A histidine flanked by positively charged side chains marks this site on a histidine phosphatase family protein from Pontibacter. The binder is a 63-residue minibinder with three helices. Every structure described here is computed, and each gain, loss or tie in binding is an estimate from calculation, with no measurement behind it.

Target sequence: MKRTLLRQVWLLLLLLTAAACRQSPGGQEGSVAVVNPVDNNAQPTVVYLVRHAEKDISNPSEQDPDLTPGGLARAEALRDLLEEQEIAALYTTKYKRNRSTLQPLAEAEGLQMKVYEAHSFNSLKDTILKDHAGQTVVVVGHSNTVLPIIEEFGAKRPVPDISETQYDYLFKVTVLPDGTATVVTVNYGVASR

Starting binder sequence: SDDDDDDGSERRRRRLLRILLRMMRGMSPAGREAVIAMLRRMFPQSDEMDDVLDEVRERLRRQ

Modelled complex:
């Protein structure tokens, strides 16, 4: 599916190079966590995972666009959806759109956001399981990082892909004390369609 | 395809990064910005394209 993007980009770059008279000429295994010993009194670790809300695309020159009004409404919907949960930590990437997606929840919970590196999936998983075992955290990622993060926790990929216009998935990853991970997918806010 | 199931997005990101760096290395700064703006117009909702273009800009600035 995503191979078309790569081919389209390659073809476009070849056209631009020719016009400029310049040349260029070029898998998870089942993640079985070894838990030794198992603490029967430990609570599961819960990770809520979403993509950032709707990004403002009105200015193609903007390098770090923030949310649309619809995206701000989705950030409010995320806060409302999770208001009954006892949240221990909030994780964002450096991008404004990710921080703004968490802002209503951060304000409601009185929490500071923690910044993580977008493609450091193993480091994020290790940090969460070390610092928040038995707790609930919220992570805002990107359409190309959310599913890899879920898999890094050892859960099965819940959907094959997140399309460019899909902003309404919430993934609830549950990691049991024995290291077994599952994921439940729900929709929230206004449907992305 | 099965290639999209596991690590395909990370492999695709790295491939895109290599292609764009190779193509833009010989361009003027103005030419690079024009290509970046054009790609953002063509793929306005793509987090993968945003990610790669930001990294390309950063790497070429350091050179």

The histidine is the target's His52, and in the starting model the binder's Asp47, on helix 3, hydrogen bonds to it. Helix 1 lies against the target's His119 and Phe121, while helix 2 meets the target loop from Pro60 to Gln63. Each candidate is made from the working design, the best so far, and compared with it. Edits always refer to binder residues.

The first candidate, Arg13Tyr, leaves predicted binding about the same. The aromatic ring packs against the target's His119 from helix 1, as the arginine does, so the positive charge seems dispensable. The binder shifts, gaining a salt bridge from Asp47 to the target's Lys55 but losing contacts through its Arg40 and Gln45. The edit is not kept.

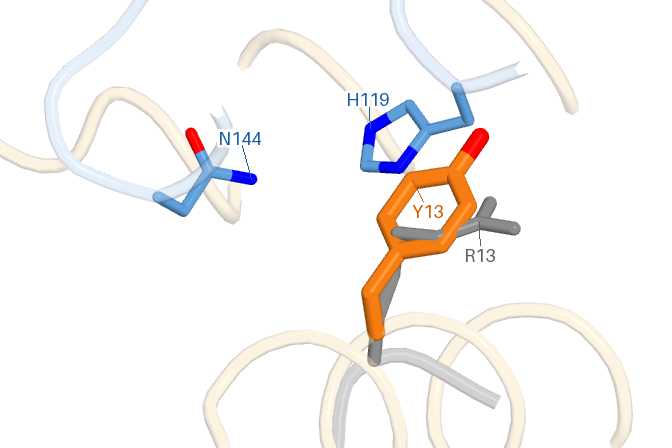
Arg13Tyr near the target's His119 and Asn144, with the old side chain in gray, the new one in orange and target residues in blue. These views use one predicted model apiece and draw its polar contacts as dashes; only those that persist from model to model count as bonds in the text.

With Phe43Ile + Arg57Thr, predicted affinity falls. In the working design, Phe43, in the loop after helix 2, rests on the target's Leu5 and Val9, and Arg57 on helix 3 hydrogen bonds to the target's Gln63. Both replacements are shorter and branched near the backbone, which may put those partners out of reach. The candidate has no reliable modelled position, and either edit could be responsible.

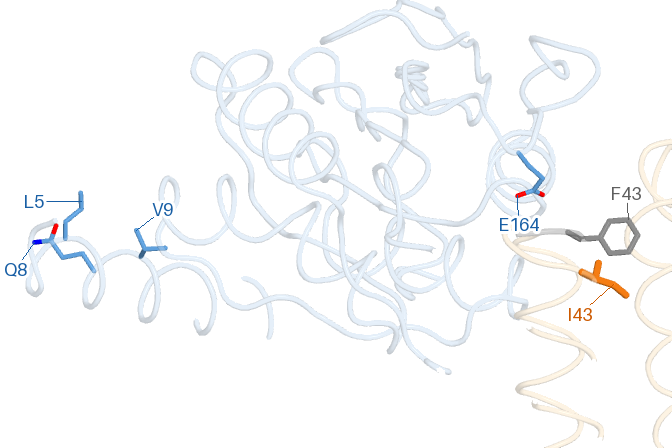
Phe43Ile with the target's Leu5, Gln8, Val9 and Glu164.

Ser9Glu makes predicted binding stronger. The serine, on helix 1, only grazes the target's Asn144 and Pro148. Glutamate packs against both and forms a salt bridge with the target's Arg157. Its added length and negative charge probably explain the gain, which comes even though the binder shifts and its Arg40 loses a hydrogen bond. This candidate becomes the working design.

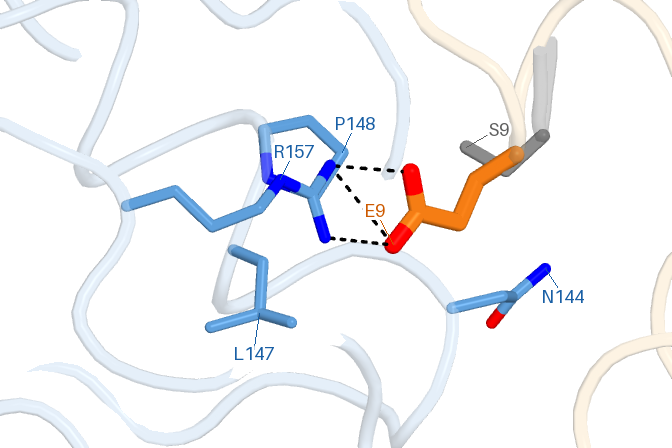
Ser9Glu among the target's Asn144, Leu147, Pro148 and Arg157.

Predicted binding is weaker with Arg13Gly. Glycine has no side chain to lay against the target's His119, and it makes no lasting contact in the arginine's place. It also tends to loosen helices, so the cost may combine lost packing with a less stable helix 1.

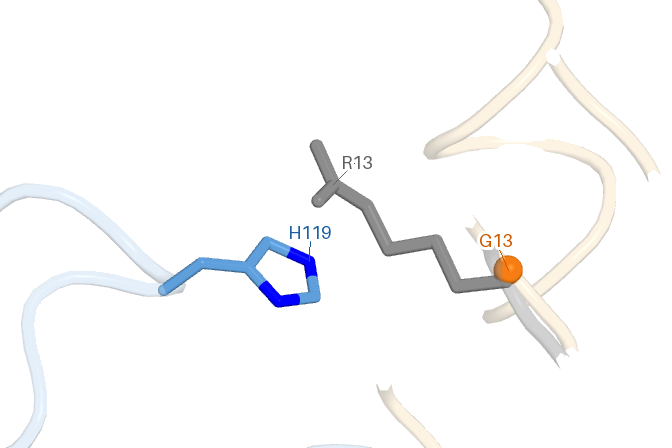
Arg13Gly beside the target's His119.

Glu10Leu + Arg40Leu lowers predicted affinity. The binder's Glu10 hydrogen bonds to the target's His119 and packs against Phe121, while its Arg40, on helix 2, hydrogen bonds to the target's Gln63. Leucine side chains can make neither bond, and in the shifted complex they merely brush His119 and Pro60, respectively. Hydrophobic bulk appears a poor exchange for these polar contacts, though the two edits cannot be judged separately.

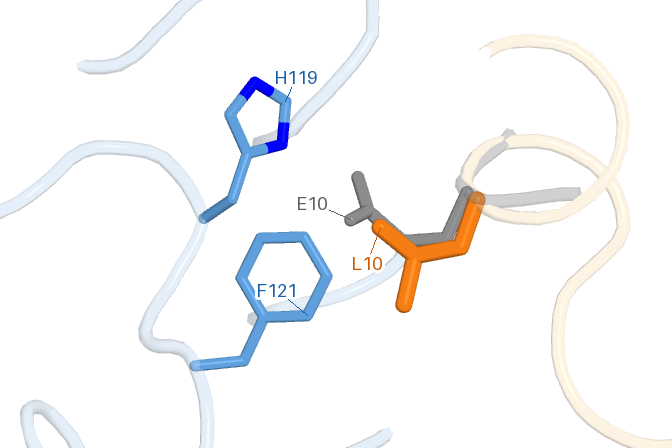
Glu10Leu near the target's His119 and Phe121, with the old binder superimposed on the new pose.

For Arg13Gln, predicted binding is much weaker. The arginine's packing on the target's His119 gives way to a model in which the binder cannot be placed with confidence. Since tyrosine is tolerated here, a large side chain with a broad, flat end may suit the histidine. The contacts do not explain why glutamine fares worse than glycine.

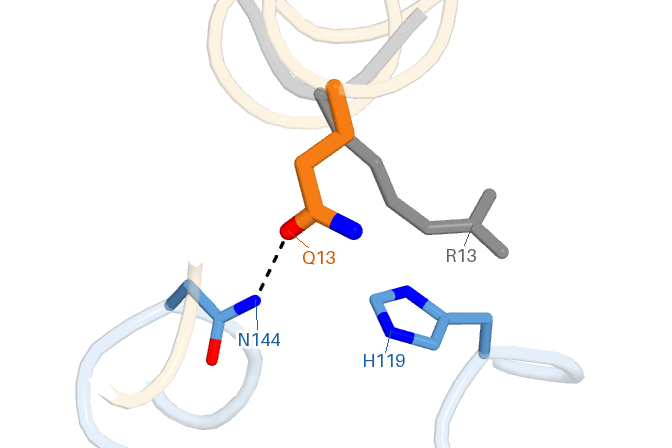
Arg13Gln near the target's His119 and Asn144.

Glu48Asp brings a large fall in predicted affinity. In the working design, Glu48 on helix 3 packs against the target's Asn144; with aspartate, the binder's placement becomes uncertain. The charge is unchanged, so the likelier causes are the shorter reach and aspartate's poorer fit within a helix. Even a conservative edit can be costly.

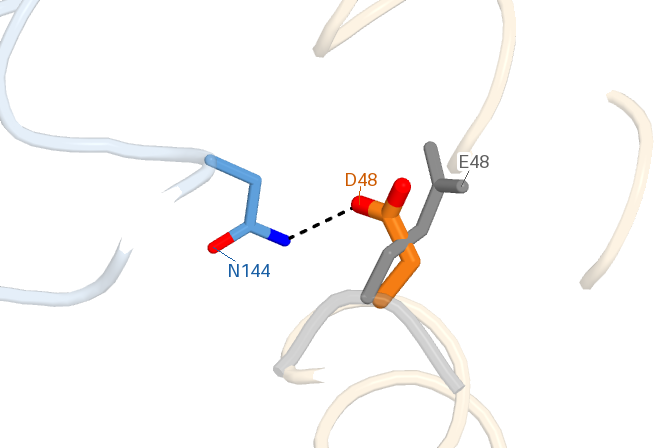
Glu48Asp beside the target's Asn144.

The candidate Glu33Pro + Asp50Glu has much weaker predicted binding. The binder's Glu33 hardly meets the target's Gln63, whereas its Asp50 forms salt bridges with the target's Lys55 and Arg97. No dependable complex emerges after the edits. Proline may distort helix 2, or the longer glutamate may fit badly between the basic residues, and this pair cannot distinguish the two explanations.

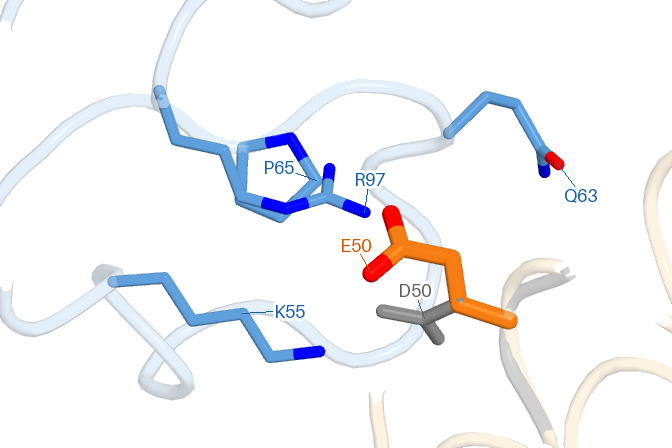
Asp50Glu with the target's Lys55, Gln63, Pro65 and Arg97, the variant superimposed on the earlier pose.

Predicted affinity falls steeply with Asp47Pro + Arg57Leu. The binder's Asp47 forms a salt bridge with the target's Arg51, hydrogen bonds to His52 and Ser143, and packs against His142. An acid suits this pocket of positive charge and hydrogen bond donors, and proline offers no equivalent. Leucine also cannot make Arg57's hydrogen bond to the target's Gln63. Losing Asp47 is plausibly the greater harm, but the edits come together and the resulting model is unreliable.

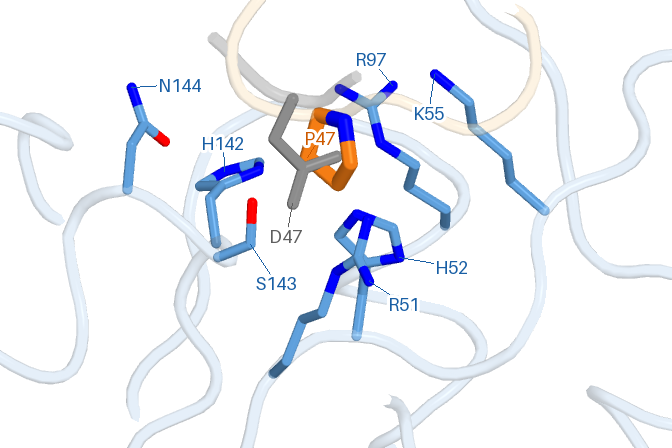
Asp47Pro among the target's Arg51, His52, Arg97, His142 and Ser143, the variant superimposed on the earlier pose.

Glu9Pro weakens predicted binding. The salt bridge to the target's Arg157 and the packing on Pro148 disappear, and the binder shifts, leaving proline in only faint contact with Asn144 and Arg157. Like the original serine, proline is short and uncharged, which supports the inference that this position benefits from a long acidic side chain.

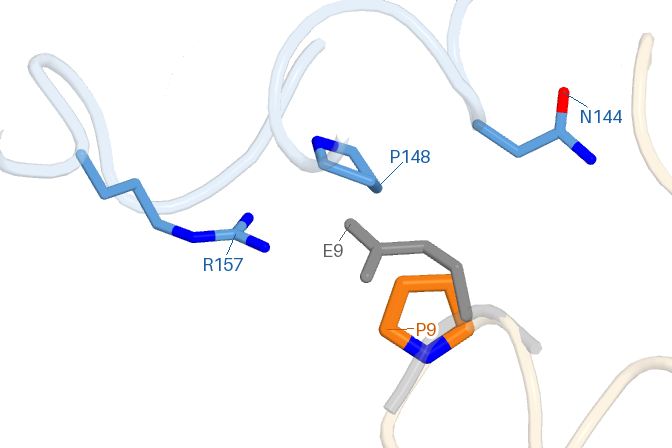
Glu9Pro near the target's Asn144, Pro148 and Arg157, with the old binder superimposed on the new pose.

With Ile36Arg + Asp51Gln, predicted affinity rises. On helix 2, the isoleucine makes no consistent contact and the arginine only skims the target's Gln63. On helix 3, glutamine keeps the aspartate's hydrogen bonds to the target's His119 and Asn144, and packs against Tyr95 in place of His119. The binder's Arg40 also regains a hydrogen bond to the backbone of the target's Glu62, while its Asp47 and Glu48 lose some packing. Glutamine's reach may help, but the credit belongs to the pair, and both edits enter the working design.

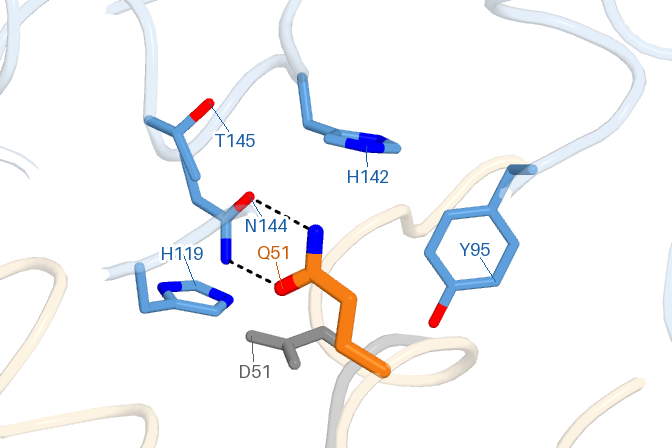
Asp51Gln among the target's Tyr95, His119, His142, Asn144 and Thr145.

Gly8Pro makes no appreciable difference to predicted binding. The glycine, at the start of helix 1, has no regular partner, and proline comes only lightly against the target's Arg157. The binder's neighboring Asp7 now packs on the target's Pro148 but also approaches the like-charged Glu151, and these effects may cancel. The working design keeps its glycine.

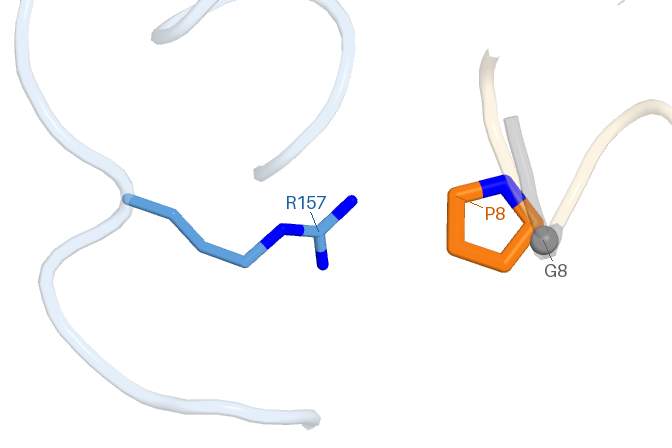
Gly8Pro near the target's Arg157.

Predicted binding is far weaker for Arg40Ser + Ser46Asp. The binder's Arg40 hydrogen bonds to the target backbone at Pro60 and Glu62, whereas serine scarcely reaches Pro60. In the loop before helix 3, aspartate replaces a lightly touching serine and brings negative charge close to the target's Glu164. The binder shifts, and new contacts through its Glu33, Arg36 and Asp54 come with losses along helix 1. Lost hydrogen bonds and charge repulsion could both contribute.

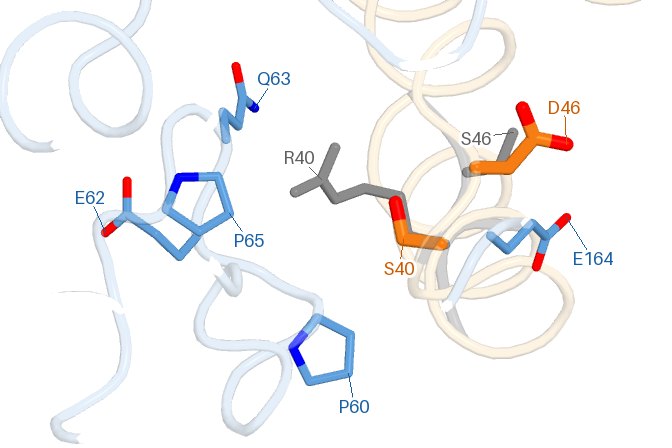
Arg40Ser and Ser46Asp with the target's Pro60, Glu62, Gln63 and Glu164.

Gln51Ser lowers predicted affinity sharply. Serine still hydrogen bonds to the target's His119, but it loses glutamine's bond to Asn144 and its packing on Tyr95. Renewed packing by the binder's Asp47 and Glu48 does not compensate. The side chain is probably too small to fill the space among these target residues.

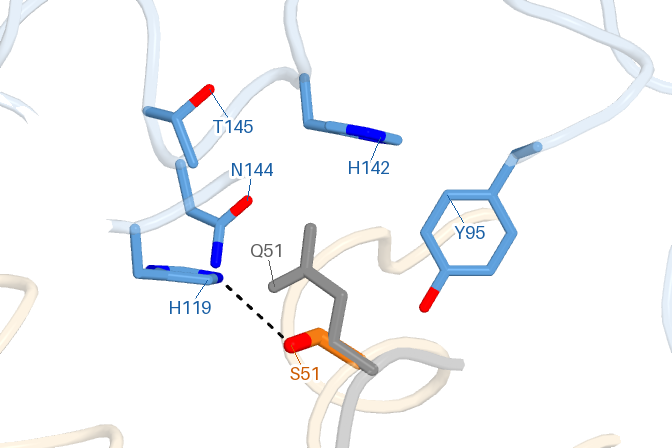
Gln51Ser among the target's Tyr95, His119, His142, Asn144 and Thr145.

Gln45Met + Asp47Gly also makes predicted binding much weaker. Methionine cannot reproduce the hydrogen bond from the binder's Gln45 to the target's Tyr167. Glycine removes the carboxylate that, in the working design, pairs with the target's Arg51 and Arg97 and hydrogen bonds to His52 and Ser143. The candidate finds no convincing position on the target. This again points to Asp47, although it is again edited with a partner.

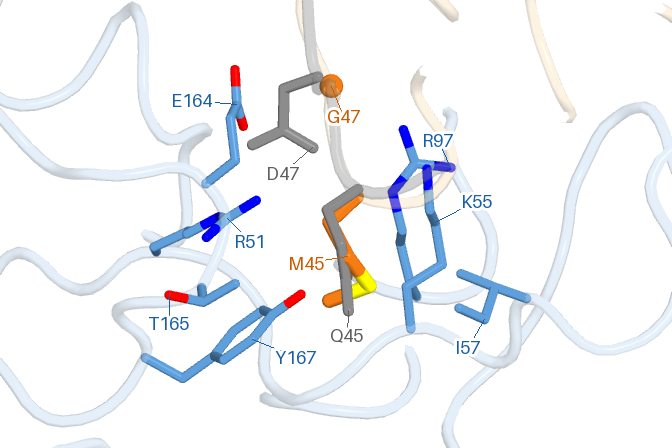
Gln45Met and Asp47Gly near the target's Arg51, Arg97, Glu164 and Tyr167, the variant superimposed on the earlier pose.

Ala37Val raises predicted affinity. The alanine on helix 2 lightly touches the target's Pro60, and valine extends that touch to Ser61. A little more nonpolar bulk may fit this loop better, but the contacts are too faint to explain the gain fully, and the binder's Arg57 loses its hydrogen bond to the target's Gln63. Valine is carried forward.

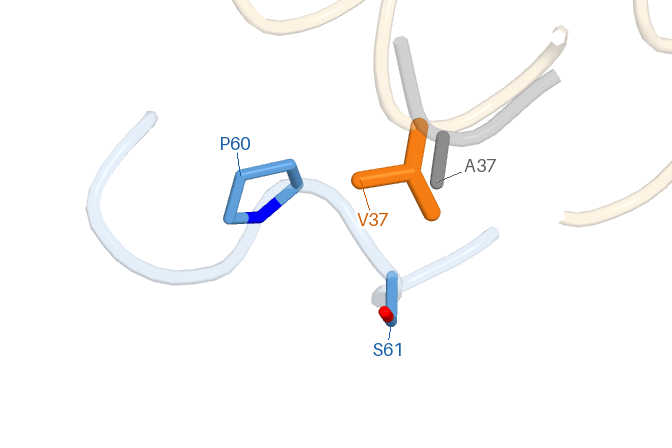
Ala37Val beside the target's Pro60 and Ser61.

For Gln45Ser + Gln51Ile, predicted binding is essentially unchanged. Serine gives up the hydrogen bond to the target's Tyr167 but keeps the backbone bond to Arg51 and the packing on Glu164. Isoleucine loses the bonds to the target's His119 and Asn144 while packing against Tyr95 and His142, and the binder's Glu48 and Arg57 recover contacts. Given serine's poor showing at position 51, filling that space may matter more than polarity. Neither edit is kept.

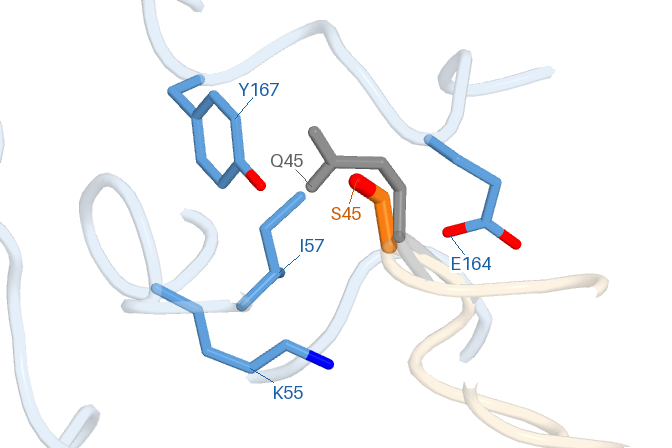
Gln45Ser near the target's Lys55, Ile57, Glu164 and Tyr167, with the old binder superimposed on the new pose.

Asp7Pro + Arg13Tyr gives stronger predicted binding. Just before helix 1, the aspartate has no stable contact, whereas proline packs against the target's Pro148. Tyrosine keeps the packing on the target's His119 but drops the hydrogen bond that arginine makes to it in the working design. The binder's Val37, Arg40 and Arg57 also gain contacts with the target loop at Ser61 and Gln63. Tyrosine alone is neutral in the starting design, which hints that proline helps, but proline is never tested alone. Both edits are kept.

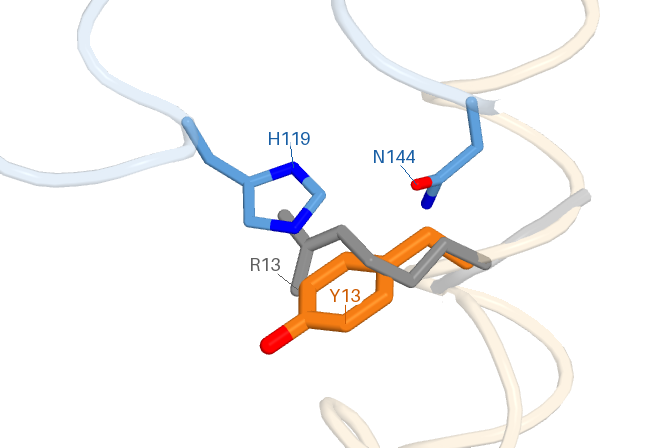
Arg13Tyr near the target's His119 and Asn144.

This candidate is the best overall, combining Asp7Pro + Ser9Glu + Arg13Tyr + Ile36Arg + Ala37Val + Asp51Gln. Its predicted binding is much stronger than that of the starting design, and its interface is modelled with confidence.

Final binder sequence: SDDDDDPGEERRYRRLLRILLRMMRGMSPAGREAVRVMLRRMFPQSDEMDQVLDEVRERLRRQ

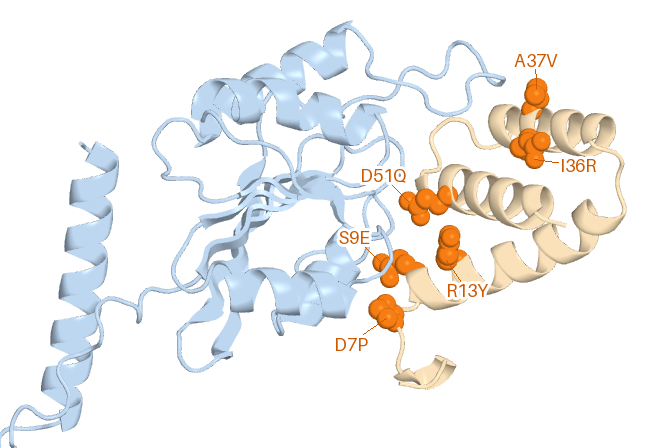
The final complex, with the target in pale blue, the binder in pale orange and side chains that differ from the start as orange spheres.

The predictions favor a binder that presents acids to the target's basic residues: Asp47 in the pocket of Arg51, His52 and Ser143, Asp50 between Lys55 and Arg97, and Glu9 beside Arg157. Evidence for the aspartates comes from contacts and paired edits, while the benefit of Glu9 is seen in isolation. Binder position 48 prefers glutamate to aspartate, and position 51 needs enough bulk to meet the target's Tyr95, with glutamine favored and isoleucine apparently tolerated.

Around this core, the models favor arginine or tyrosine at binder position 13, alongside Glu10, against the target's His119. They favor the binder's Val37 and the long hydrogen bond donors Arg40 and Arg57 along the target loop from Pro60 to Gln63, and probably Pro7 against the target's Pro148. The predictions argue against shrinking the side chains at binder positions 9, 13, 48 and 51 and, less conclusively, against removing Asp47, exchanging Glu10 and Arg40 for leucines, or adding negative charge beside the target's Glu164.